Client: How does a nanobody grip a surface that mixes greasy side chains with charged ones? My target is the RNA-binding protein KhpA, from Bacteria candidate phyla.

Consultant: Covering hydrophobic groups is generally favorable, but polar groups that lose their water need new partners, and this site asks for both across helices, strands and loops. Every structure and outcome here is computed, and none rests on measurement.

Client: The target sequence is: MKSFLEHLIKQLVNNPDEVVIDELREESGNFLYTITVSPQDMGIVIGKDGNTINSIRNLAKAKAIKDNVRIGIQLNEVYDNN

The starting nanobody is: QVQLAESGGGLVQAGGSLRLSCAASGRTESLLYMGWFRQAPGKERDFVAGIISYDGKTYYADSVKGRFTITRDNYKNTLYLQMDSLKPEDTAVYYCKGIVSERPGNYLTDVWGQGTLVTVSS

In silico complex, binder last:
């Protein structure tokens, strides 16, 4: 899952070297994946209508069903640098 | 948690103007995106306009470009849609959408308002 998200998001963004996927196993048994991208790439990942991030989530959920795991997707908040 | 409440809908003549508001309440710092969508009777919900919270970048559906303007007031946490040169085709229920990423153990979720009706008469 982690490498799948990494590969997918690196193909979408202008700053692929800034892409970080963090995996956390929650106490519920779910895996939480936190996506971090360059601040300048937030609009690309979200999409004009919010459908790009929803498509990423839907692809990840389809893979999770195939792999018989439960997942959550989180997009890390990024503020402009100092 | 974030709640969205639309207002400003009504009846307007073709060529007229209307301003919609979407008041955001709760943990509004977790809003990554806000946007307007509309649904005419018997049709799917269509994208109208959106704004990215980080940089304020705006997007418009082709059908509304040059007529509609999306803005956000960061003091009031309120999203606006200024609708000018209205056409009967703009008649729909207008919905406010938010995309939220809350910090502790939170999943990315969609939040929707209840909608506000805009009727444009010929």
């Amino acid at each position: 899952m982690k490498s799948f998200l990494e590969h997918l998001i690196k193909q979408l963004v202008n700053n692929p070297d800034e892409v970080v996927i963090d995996e956390l196993r929650e106490e519920s048994g779910n895996f939480l994946y936190t996506i971090t991208v360059s601040p300048q790439d937030m609009g690309i990942v979200i999409g004009k209508d919010g459908n790009t991030i929803n498509s990423i989530r839907n692809l990840a959920k389809a893979k999770a069903i195939k792999d018989n795991v439960r997942i959550g997707i989180q997009l890390n908040e990024v503020y402009d640098n100092n | 948690q974030v709640q969205l409440a639309e207002s400003g809908g009504g009846l307007v003549q073709a060529g007229g103007s209307l301003r919609l508001s979407c008041a955001a309440s709760g943990r509004t710092e977790s809003l990554l995106y806000m946007g307007w969508f509309r649904q005419a009777p018997g049709k799917e919900r269509d994208f109208v306009a959106g704004i990215i919270s980080y940089d304020g970048k705006t997007y418009y559906a082709d059908s509304v470009k040059g007529r509609f303007t999306i803005t956000r007031d960061n003091y009031k946490n309120t999203l606006y849609l200024q609708m000018d040169s209205l056409k009967p085709e703009d008649t729909a229920v207008y919905y406010c959408k938010g995309i939220v990423s809350e910090r502790p153990g939170n999943y990315l979720t969609d939040v929707w308002g209840q909608g506000t009706l805009v009727t444009v008469s010929s």

Consultant: Numbering runs sequentially along each chain, with no antibody scheme. Each trial mutates the running best, initially this nanobody, which has no reliably predicted binding position.

Client: Determine whether binding rises after S30F in CDR1.

Consultant: No, it is predicted to fall. A small polar side chain becomes an aromatic ring, but neither version settles convincingly on the target, so contacts cannot explain the drop.

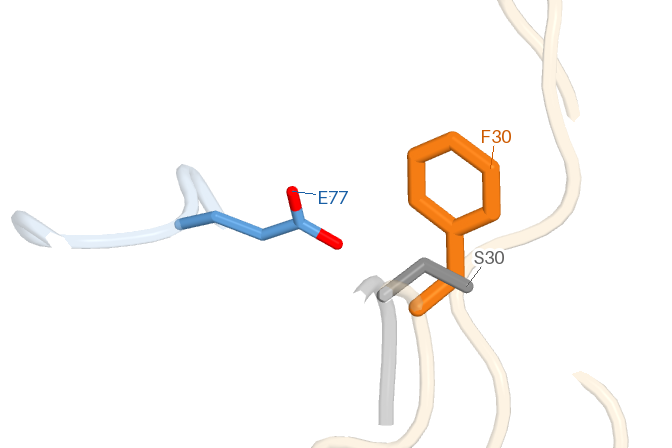
S30F near target E77, with the old side chain gray, the new one orange and target residues blue. Each close-up shows one of several predicted models, with close polar atoms joined by dashes; the text counts only contacts that most of the models share.

Client: I'm planning to introduce S101N in CDR3. What happens to binding?

Consultant: Predicted binding increases greatly. A defined complex emerges, with binder N101 resting against target Q74 and hydrogen bonding to target E77 and the backbone of target L75. Asparagine's amide reaches farther than serine's hydroxyl, which probably suits this strand's polar groups. This becomes the running best.

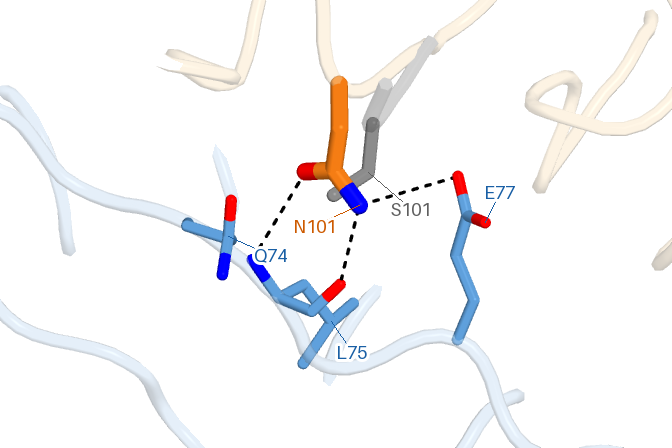
S101N with target Q74, L75 and E77.

Client: Is combining S30F, Y54A in CDR2 and N106M in CDR3 deleterious to binding?

Consultant: No, it is predicted to be advantageous. Binder Y54 lay against target P39; the smaller alanine meets both P39 and M42, and binder I52 also reaches M42, perhaps because CDR2 can sit closer. Binder position 30 loses a faint contact with target E77, while 106, formerly grazing target I73 and Q74, grazes only Q74. Binder I99 leaves target G50, and binder D110 loses its hydrogen bond to target N54. No single mutation can take the credit, and all three join the running best.

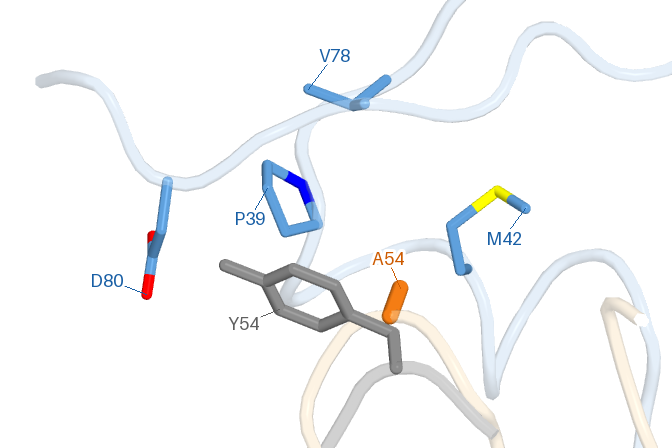
Y54A with target P39, M42, V78 and D80.

Client: Hypothetically, would Y107F in CDR3 make binding worse or better?

Consultant: Worse, by prediction. Binder Y107 hydrogen bonds to target E26 and N30 and lies against target E26, L32 and G72. Phenylalanine sits against target L32, I71 and G72 but lacks the hydroxyl, so the likely cost is polar bonds lost without replacement.

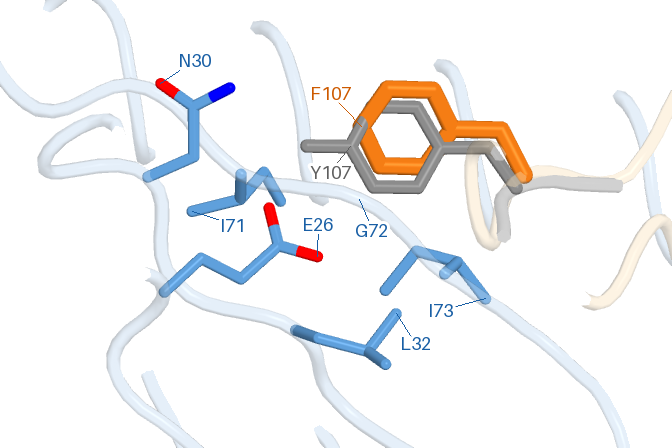
Y107F with target E26, N30, L32, I71, G72 and I73.

Client: Determine whether binding rises after Y107S.

Consultant: No, it stays about flat in the prediction. Serine gives up the tyrosine's contacts but hydrogen bonds to the backbone of target I73, while the backbone of binder E29 bonds to target Y79. These may compensate, suggesting that a polar bond here matters more than a ring. The running best keeps tyrosine.

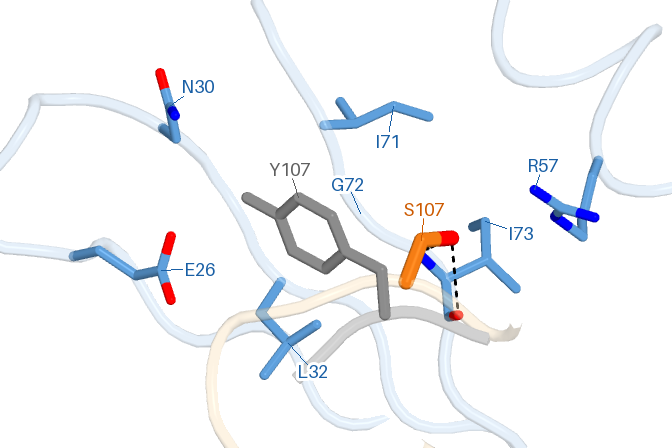
Y107S with target E26, N30, L32, R57 and I71 to I73.

Client: I'm planning L31F in CDR1, G50K in CDR2 and P104R in CDR3 together. What happens?

Consultant: Predicted binding decreases sharply, and the nanobody has no dependable placement. The original residues only brushed target E77, K48 and Q74, respectively. A new lysine near target K48 could bring crowding and repulsion, but this trial cannot separate the three mutations.

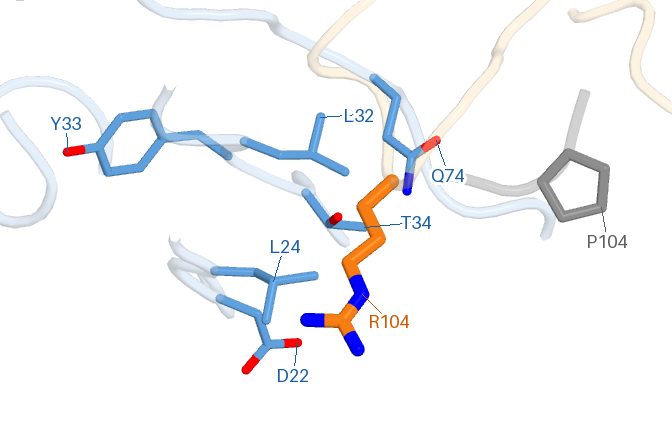
P104R, with the variant overlaid on the earlier design's pose, near target D22, L24, L32, Y33, T34 and Q74.

Client: Is Y33E in CDR1 deleterious to binding?

Consultant: Yes, it is predicted to be severely so. Binder Y33 lies across target I46, K48 and D49 and hydrogen bonds to the K48 backbone. Glutamate bonds to the backbone of target D49 and G50, but puts its negative charge beside D49's.

The nanobody shifts: binder L32 trades target L75 for I46, and binder D55 and Y59 bond to the target G43 backbone. Binder A54 leaves target P39, and binder K97 loses its bond to the target D49 backbone. Repulsion and the missing ring probably outweigh the new bonds.

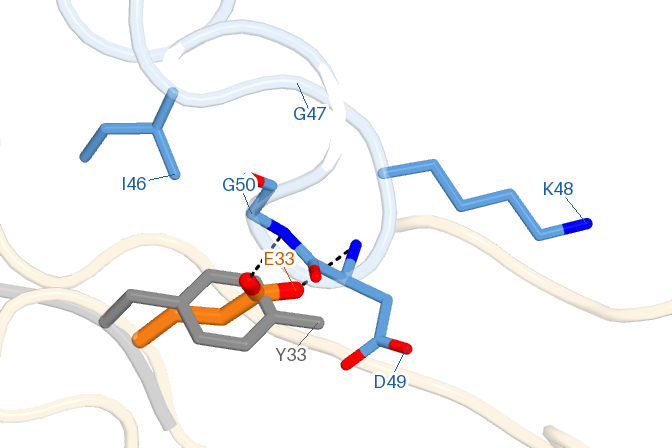
Y33E with target I46, G47, K48, D49 and G50.

Client: Hypothetically, would K97H in CDR3 make binding worse or better?

Consultant: Much worse, in the model. Binder K97 donates a hydrogen bond to the target D49 backbone; with histidine, no convincing complex forms. Being shorter and mostly uncharged, histidine probably cannot replace lysine beside that acidic residue.

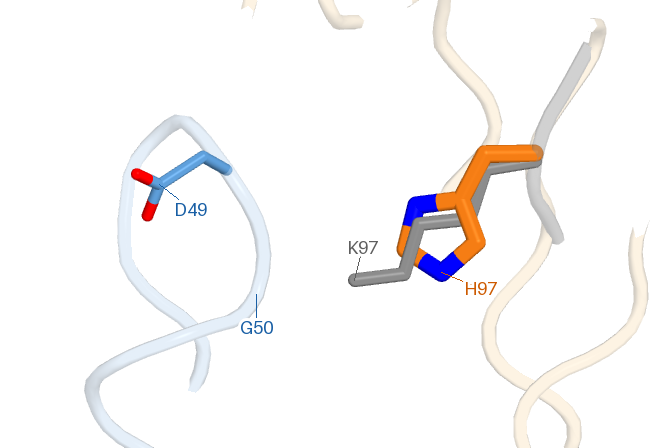
K97H, with the variant overlaid on the earlier design's pose, near target D49 and G50.

Client: Determine whether binding rises after E29S in CDR1.

Consultant: Yes, it is predicted to rise substantially. Binder E29 skimmed target E77, whereas serine makes no lasting contact. Elsewhere, binder A54 gains a backbone-to-backbone hydrogen bond with target D80. Removing a negative charge may let this acidic target loop settle against the nanobody. E29S joins the running best.

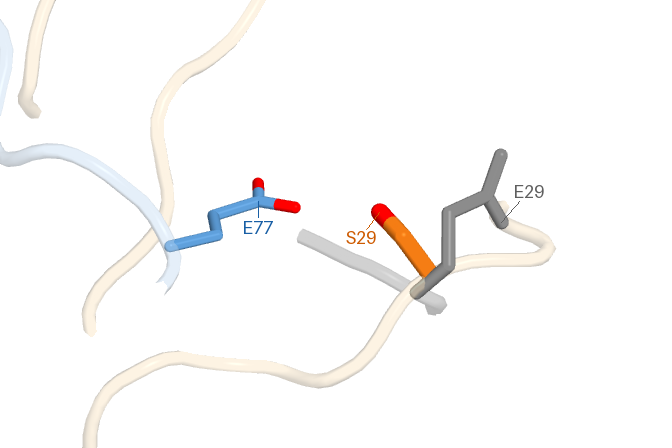
E29S with target E77.

Client: I'm planning to introduce L31I. What happens to binding?

Consultant: It is expected to decrease. Binder L31 has no persistent contact, and isoleucine only grazes target Y79. Branching nearer the backbone might disturb CDR1, but the contacts don't explain the loss.

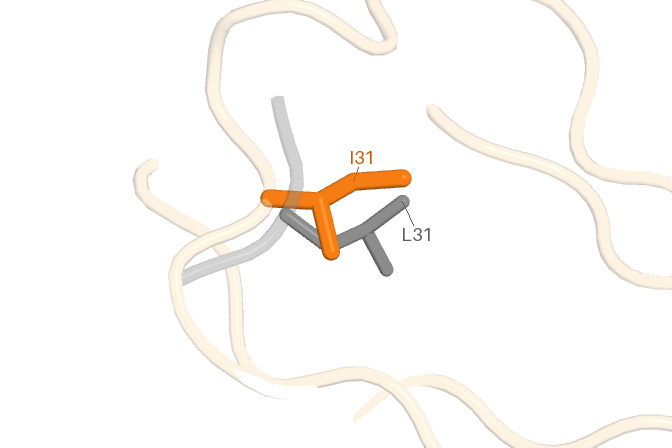
L31I, with no target residue close enough to draw.

Client: Is combining D55M in CDR2 with N101W and Y107H deleterious?

Consultant: Yes, strongly deleterious by prediction, leaving no trustworthy arrangement. Binder D55 only brushed target P39, Q40 and D80. Binder N101, however, held target Q74 and the L75 backbone, and binder Y107 held target E26, L32 and G72. Altering both CDR3 anchors is a plausible cause, though no mutation is isolated.

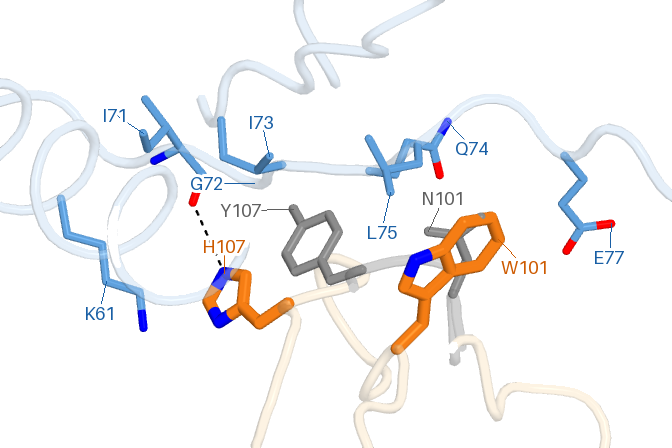
Y107H and N101W with target K61, I71 to L75 and E77.

Client: Hypothetically, would P104R alone be worse or better?

Consultant: Worse, as modelled. Neither side chain holds a contact with the target. Binder Y107 stops lying against target E26, although binder L108 gains contact with target I73 and the binder S29 backbone bonds to target Y79. Proline's rigidity may help shape CDR3.

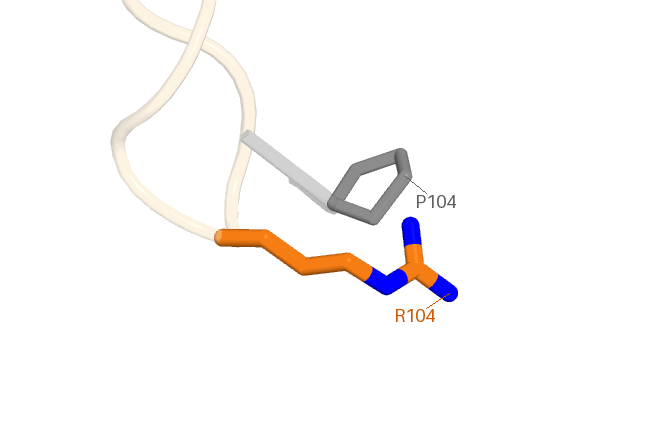
P104R, with no target residue near enough to show.

Client: Determine whether binding rises after E102D in CDR3.

Consultant: No, the prediction is that it falls. The side chain shortens but keeps its charge, and neither version engages the target consistently. The binder S29 backbone gains a bond to target Y79, so the contacts leave this loss unexplained.

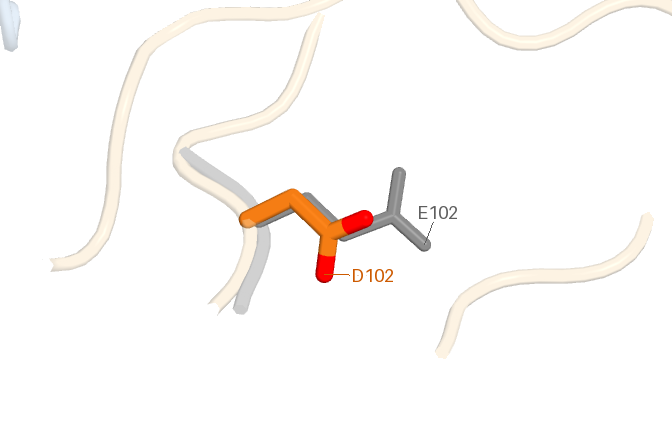
E102D, with no target residue within drawing range.

Client: I'm planning to introduce N101F. What happens to binding?

Consultant: Computed binding decreases steeply. Asparagine sits against target Q74 and bonds to the target L75 backbone; phenylalanine cannot make that bond and merely skims both. Binder Y107 also slips off target E26, while binder I99 gains contact with target G50. With serine also faring poorly, this position seems to need the amide's reach and polarity together.

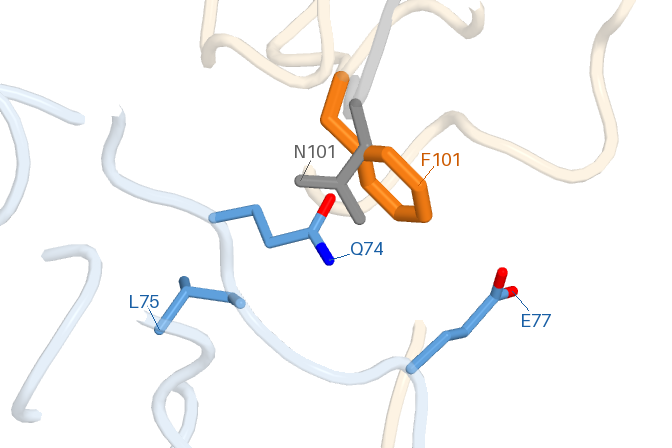
N101F with target Q74, L75 and E77.

Client: Is combining L31I, K57S in CDR2 and P104R deleterious?

Consultant: Yes, the predicted loss is large. None of these positions contacts the target steadily, before or after. Yet binder A54 loses its backbone bond with target D80, and binder N101 leaves target Q74, which binder L108 now meets. L31I and P104R each hurt alone, so their effects may accumulate; the share of K57S is unknown.

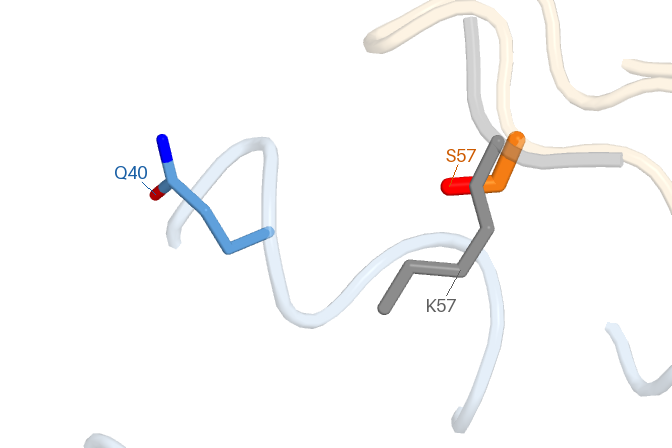
K57S with target Q40.

Client: Hypothetically, would G105N in CDR3 make binding worse or better?

Consultant: Neither, according to the prediction. Glycine lightly touches target E26 and L32, and asparagine only E26. This peripheral position apparently has room for the side chain but little use for it, and the running best keeps glycine.

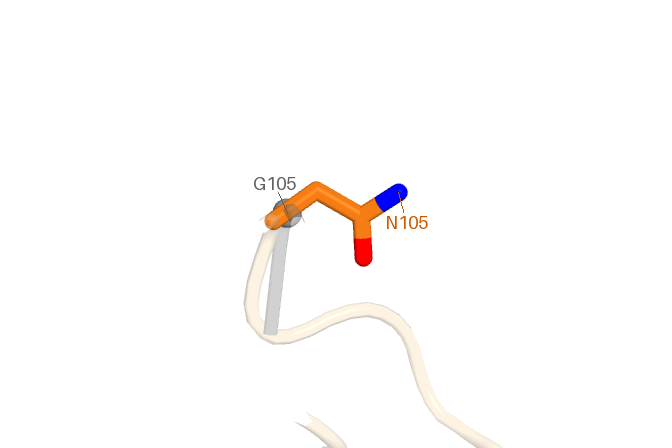
G105N, with no target residue close enough to appear.

Client: Determine whether binding rises after L32M in CDR1.

Consultant: No, predicted binding is roughly unchanged. Binder L32 nestles against target L75 and E77; methionine keeps both and also reaches target M42. Either hydrophobic side chain seems to serve, so leucine stays.

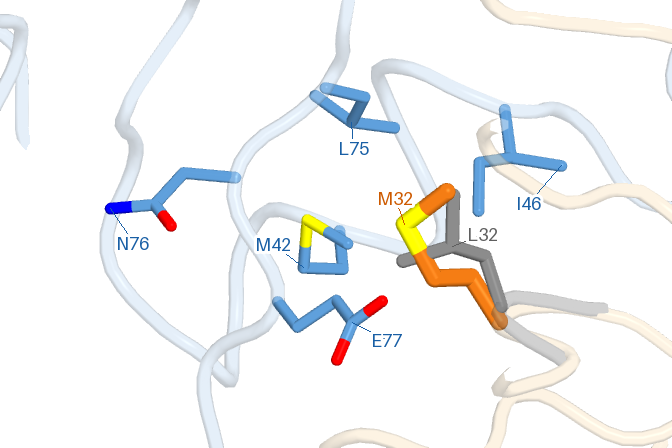
L32M with target M42, I46, L75, N76 and E77.

Client: Which design comes out best overall?

Consultant: The one carrying E29S, S30F, Y54A, S101N and N106M. It has a confidently modelled interface and is predicted to bind far better than the start. Its sequence is: QVQLAESGGGLVQAGGSLRLSCAASGRTSFLLYMGWFRQAPGKERDFVAGIISADGKTYYADSVKGRFTITRDNYKNTLYLQMDSLKPEDTAVYYCKGIVNERPGMYLTDVWGQGTLVTVSS

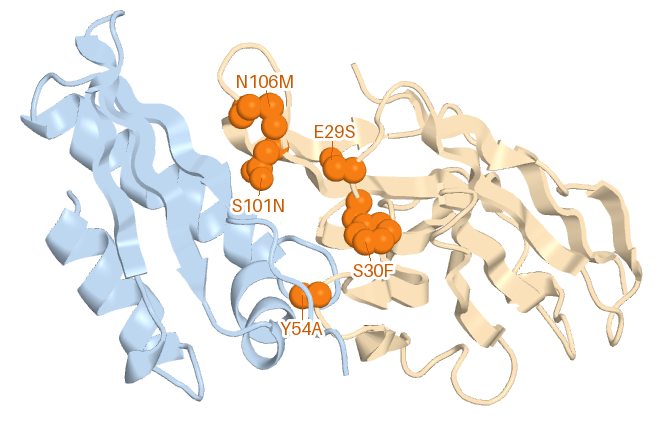
The whole final complex, with the target pale blue, the binder pale orange and side chains that differ from the start as orange spheres.

Client: So what does this target want from a binder?

Consultant: The predictions favor hydrogen bonds to its backbone, flanked by hydrophobic contact. At target K48 and D49, they favor an aromatic residue at binder 33 and lysine at 97, with binder F37, F47 and Y59 alongside. Along the target strand, they favor asparagine at binder 101, bonding to target L75, and a hydroxyl-bearing residue at 107. Binder L108 adds a backbone bond with target I73 and covers target I53, R57 and L75.

Binder 32 suits leucine or methionine against target L75. Binder I52 and A54 cover the helix around target M42, with A54 also bonding to target D80, and binder F30 rests on target Y79, though none of these three is shown to help on its own.

The predictions disfavor glutamate at binder 29 or 33, near the target's acidic loops, histidine at 97, and phenylalanine at 101 or 107. They also favor leaving binder L31, E102 and P104 alone, since even residues with little target contact can be costly to replace.